# Shaping a nanobody against the IS66 accessory protein TnpB

A tryptophan on a β-strand marks this site on TnpB, a bacterial accessory protein of the IS66 insertion sequence family. The site also takes in a phenylalanine, an acidic helix and loops that mix charged and nonpolar side chains.

Target sequence: MLITAPTRILVAREAVDFRKQIDGLAALCEVELRESPLDGTLFVFRNRRNTALKMLIWTHGGFLLLYKKLERGRFRWPEMSADRRRITSAELAALLEGIDLSRCRRLGRWNPKTGVESVRDTG

Starting nanobody: QVQLQESGGGLVQAGGSLRLSCAASERSVIVGSFGWYRQAPGKEREFVATITYEGKTNYADSVKGRFTISRDNAKNTVYLQMNSLKPEDTAVYYCAANVRLRGRYRPYWGQGTQVTVSS

Every structure and outcome described here is computed rather than measured. Residues are numbered sequentially along each chain, without an antibody numbering scheme.

Initially, binder Y37, P107 and W109 surround target W58. CDR3 reaches the helix carrying target D23, A27, E30 and V31, while CDR2 follows the target loop from E35 to D39. Each trial alters the working design, the best so far, and its swaps are kept only if it ranks higher.

## Trial 1

G32N in CDR1, with N98F and Y105F in CDR3, ranks lower than the start. Binder N98 originally hydrogen-bonds to target E30, which a phenylalanine side chain cannot do. The variant has no reliable pose, however, so the cause remains open.

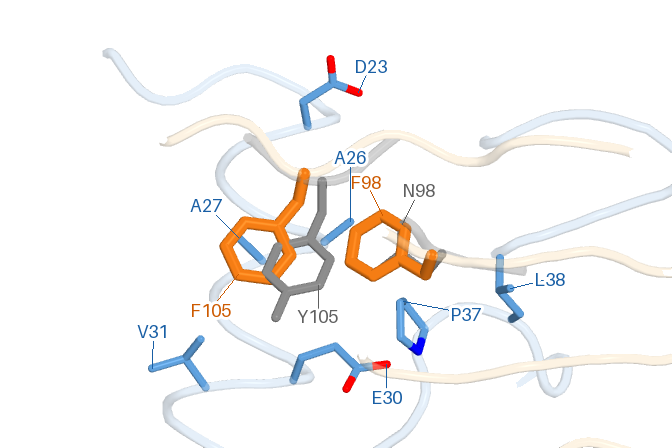
N98F and Y105F near target A27, E30 and L38, with old side chains gray, new ones orange and target residues blue. In every panel, a dashed line is a polar contact in that particular model; only those that persist from model to model count as bonds in the text.

## Trial 2

S28T in CDR1, N58R in CDR2 and N98L together rank higher and enter the working design. Binder position 58 trades a hydrogen bond to target D39 for a salt bridge and also bonds to target T7, despite the like charge of target R8 nearby. Binder position 98 gives up its bond to target E30 and now nestles against nonpolar P37, L38 and F63. Either change could explain the gain, whereas position 28 makes no lasting contact.

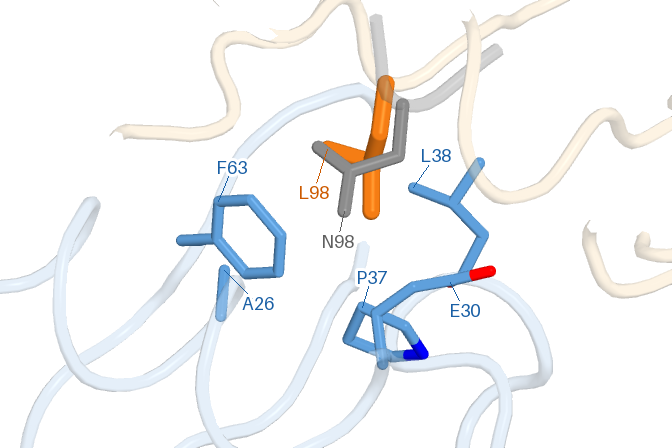
N98L beside target E30, P37, L38 and F63.

## Trial 3

Combining K56S in CDR2 with A97F and G103V in CDR3 ranks far lower. Serine cannot keep the salt bridge from binder K56 to target E35, and the other swaps add bulk where small residues graze target L38 and A27. No dependable complex emerges to separate these effects.

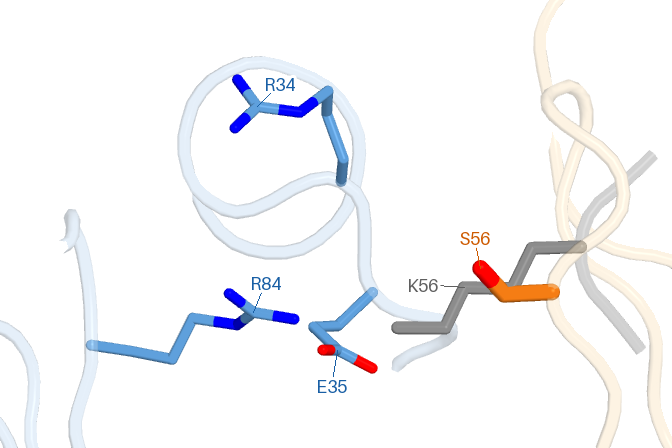
K56S near target R34, E35 and R84.

## Trial 4

S33T alone, in CDR1, ranks lower. Threonine keeps the hydrogen bonds to target E30 and adds contact with target P37, but loses serine's bond to target S36. Binder T50 takes up that partner and leaves target L38. The extra methyl group probably disturbs a close fit against the loop.

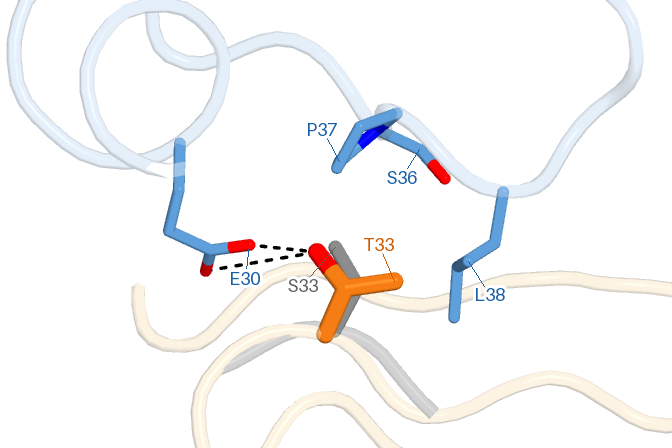
S33T beside target E30, S36, P37 and L38.

## Trial 5

With G32N, R58T and Y105R, the design ranks far lower. The swaps remove the arginine that pairs with target D39 and put a charge where a ring covers target A27 and V31. Both could be costly, but the pose is too uncertain to tell.

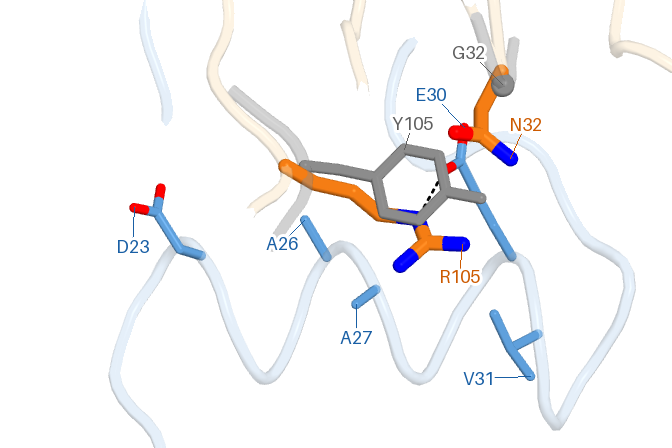
Y105R and G32N near target A27, E30 and V31.

## Trial 6

S33D and R58N, joined by P107N in CDR3, rank far lower. No clear binding mode is predicted. Aspartate at binder position 33 may repel target E30, while the asparagines replace a salt bridge to target D39 and nonpolar contact with target W58 and F63.

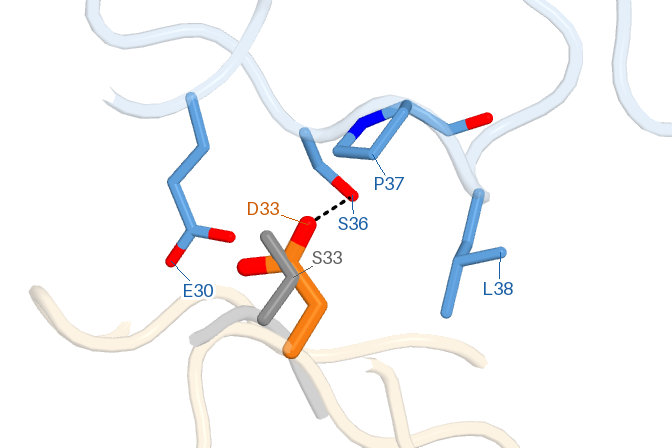
S33D near target E30, S36 and L38.

## Trial 7

The set S33Q, L98F and Y105W ranks far lower. All three enlarge side chains that already touch the target's helix or adjoining loop. Crowding is plausible, though there is no trustworthy pose to confirm it.

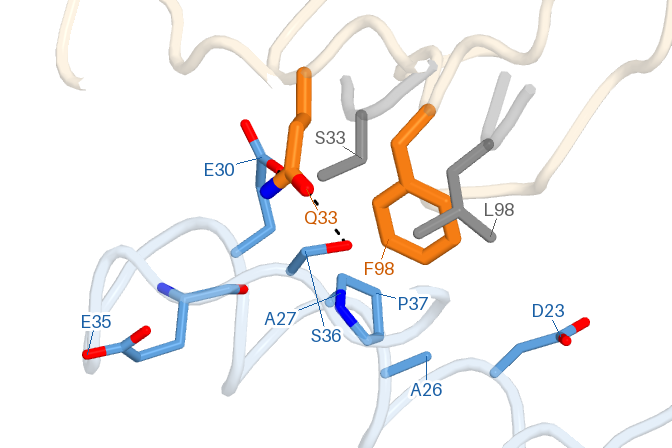
S33Q and L98F near target E30, S36 and P37.

## Trial 8

A variant carrying G32E, A97L and G103Y ranks far lower. The original small residues only brush target E30, L38 and A27, respectively. Added bulk, lost glycine flexibility or repulsion from target E30 could contribute, but the new side chains cannot be placed reliably.

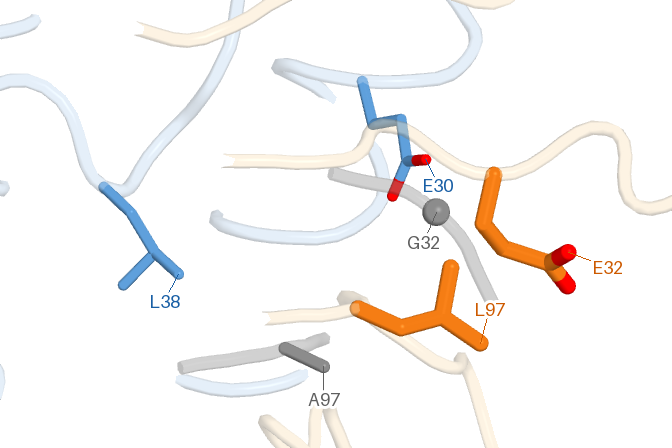
G32E and A97L near target E30 and L38.

## Trial 9

On its own, L98V ranks lower. Leucine spans target P37, L38 and F63, whereas the shorter valine reaches only L38. Nonpolar character alone seems insufficient here, and the side chain probably needs length as well.

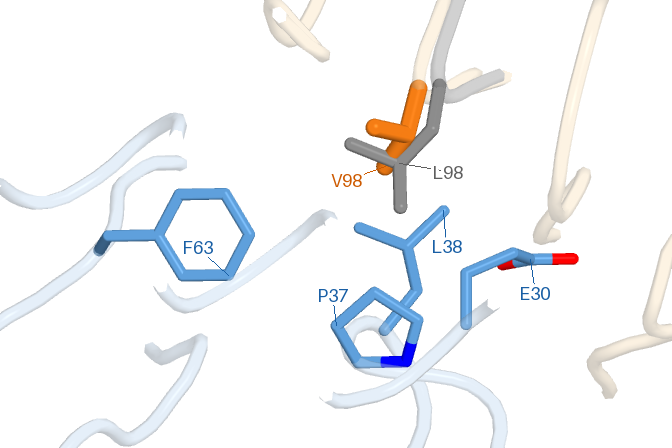
L98V beside target P37, L38 and F63.

## Trial 10

K56R leaves the rank about the same, so lysine stays. Both residues form a salt bridge with target E35 and lie near the like charge of target R84, suggesting that either positive side chain serves.

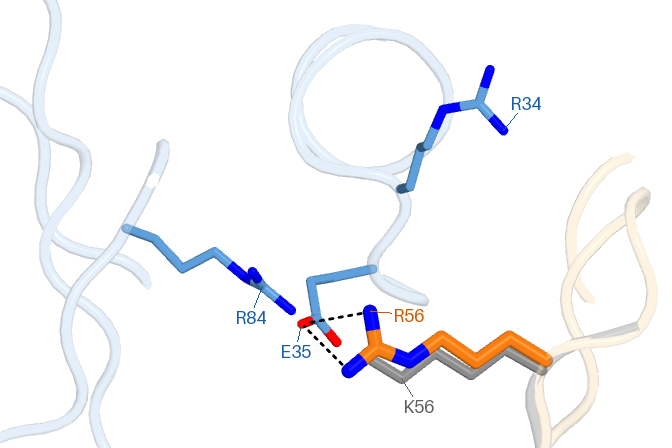
K56R near target R34, E35 and R84.

## Trial 11

R58I and L98Q, with R106Q in CDR3, rank about level with the working design and are not kept. Salt bridges to target D39 and D23 disappear, although isoleucine still rests against D39. Binder Q98 covers leucine's partners plus target E30. Reach may therefore matter more than polarity at position 98, and neither bridge looks indispensable, though gains and losses could be cancelling.

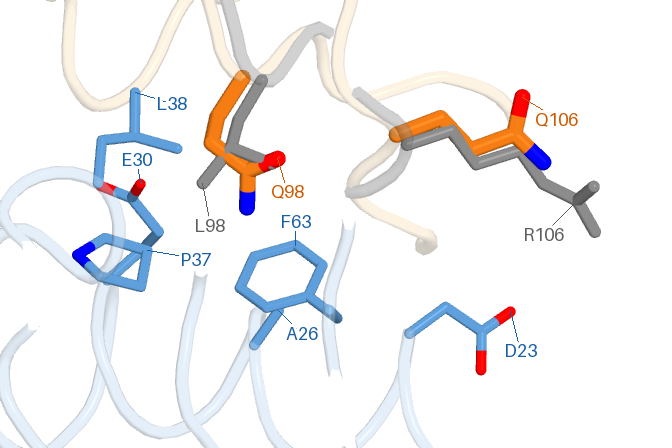
L98Q and R106Q near target D23, E30, L38 and F63.

## Trial 12

The single swap G32Y ranks higher and is carried forward. Glycine hardly reaches target E30, while tyrosine lies against it, probably helping by covering more of the helix. Neighbouring contacts shift too: binder L98 gains target A26 and loses F63, and binder Y105 loses target V31.

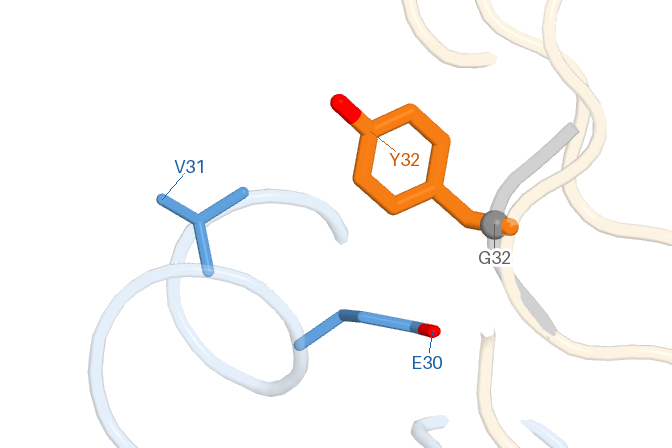
G32Y beside target E30 and V31.

## Trial 13

Together, R58S and the CDR3 swaps R104H and Y105K rank far lower. In the working design, binder R58 and R104 pair with target D39 and D23, and binder Y105 touches target A27. Losing two salt bridges and a ring at once may be too much, but no credible pose is available to show it.

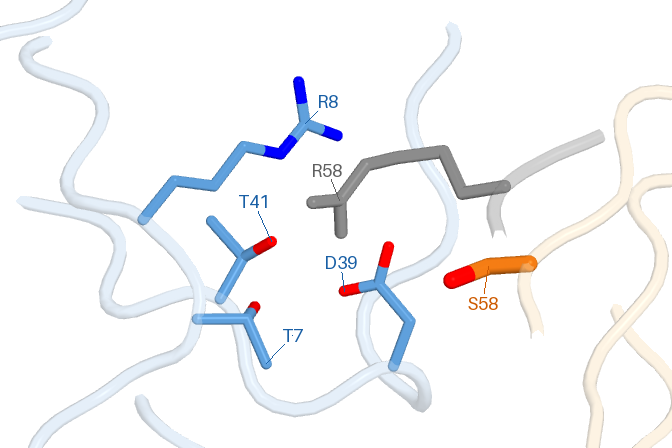
R58S near target T7, R8 and D39.

## Trial 14

T52R in CDR2, Y105F and P107A rank higher, and all three join the working design. Where threonine touches target S36, binder R52 forms a salt bridge with target E30, hydrogen-bonds to its backbone and lies along target R34 and E35. Binder F105 keeps target A27 and regains V31, while binder A107 preserves the contacts with target W58 and F63.

Elsewhere, binder K56 and R58 gain bonds to the target backbone, and binder S33 and Y53 lose backbone bonds to target E30. The new arginine is an appealing explanation, but its effect is not isolated.

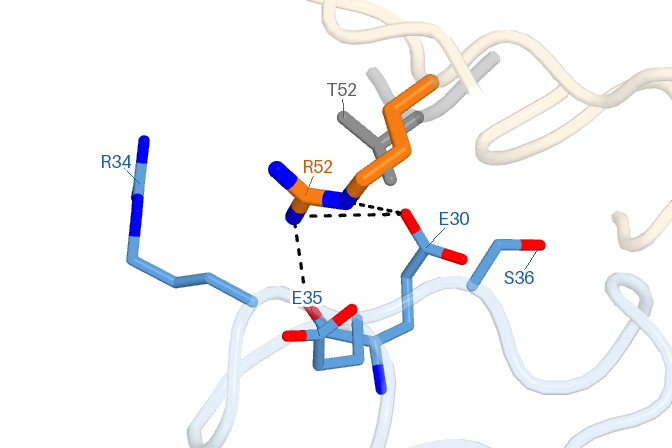
T52R beside target E30, R34, E35 and S36.

## Trial 15

Applying R58N, L98A and A107P makes the design rank far lower. Binder N58 retains only a hydrogen bond to target D39, and binder A98 touches only target L38. Proline meets the same aromatic partners as alanine, so the two shortened side chains are the likelier causes.

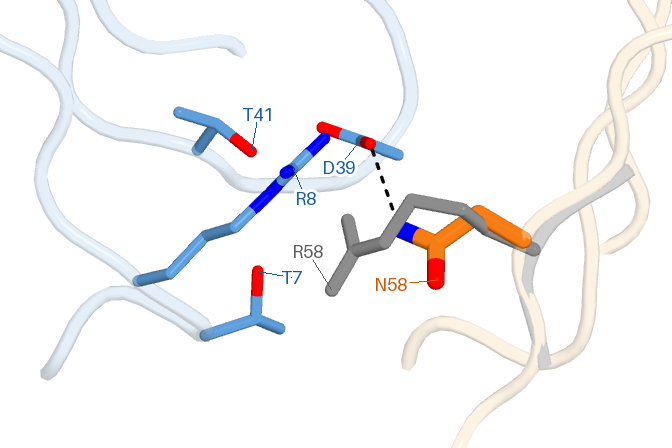
R58N near target T7, R8 and D39.

## Trial 16

Y32F, R106P and A107F rank far lower as a group. Binder F32 keeps target E30 and adds V31, and position 106 loses a marginal contact with target D23. Binder F107 stays on target W58 but exchanges F63 for L38. A bulky ring beside a new proline may distort CDR3, although no single swap can be blamed.

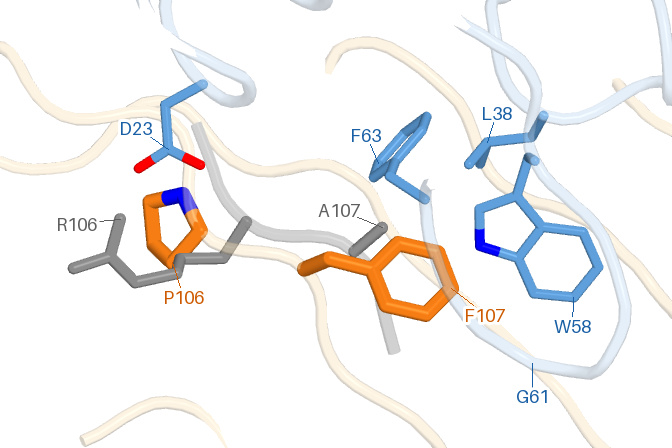
A107F and R106P near target D23, L38, W58 and F63.

## Trial 17

L98Y by itself ranks far lower. Tyrosine keeps leucine's partners, adds target A26 and A27, and hydrogen-bonds to the A27 backbone. Yet binder S33, R45 and A96 lose their packing against target L38, H60 and W58, respectively. The large ring appears to gain local contacts at the expense of the wider fit.

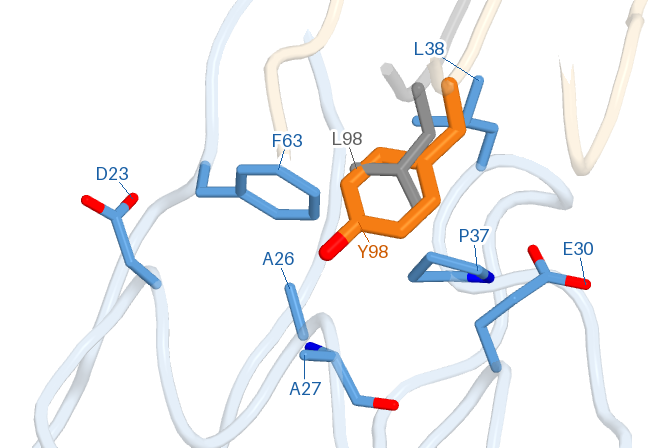
L98Y among target A26, A27, E30, P37, L38 and F63.

## The final design

The best design comes from trial 14 and carries S28T, G32Y, T52R, N58R, N98L, Y105F and P107A. It ranks far higher than the start, and its interface is predicted with confidence.

Final sequence: QVQLQESGGGLVQAGGSLRLSCAASERTVIVYSFGWYRQAPGKEREFVATIRYEGKTRYADSVKGRFTISRDNAKNTVYLQMNSLKPEDTAVYYCAALVRLRGRFRAYWGQGTQVTVSS

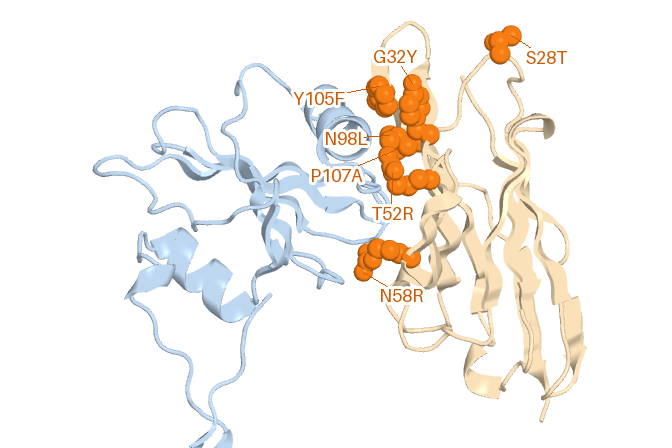
The final complex, with the target pale blue, the binder pale orange and side chains that differ from the start as orange spheres.

## What this target wants

The predictions favor a medium-sized side chain at binder position 98, against target P37, L38 and F63. Leucine outranks both valine and tyrosine, and glutamine is tolerated in one combination. Along the target helix, they favor rings at binder positions 32 and 105, with direct evidence for Y32. At position 33, serine is preferred to threonine.

Positive binder residues meet the target's acids: R52 pairs with E30, K56 with E35, R58 with D39 and R104 with D23. Their individual worth is uncertain, since arginine also serves at 56 and isoleucine at 58 appears in a variant of similar rank. Target W58 is enclosed by binder framework residues Y37 and W109, neither of them varied, and by the small A96 and A107.

The predictions argue against shrinking position 98 or giving it a ring, and against enlarging position 33. More tentatively, because these swaps come in groups, they disfavor bulk at 97, 103 and 107 and a positive charge at 105.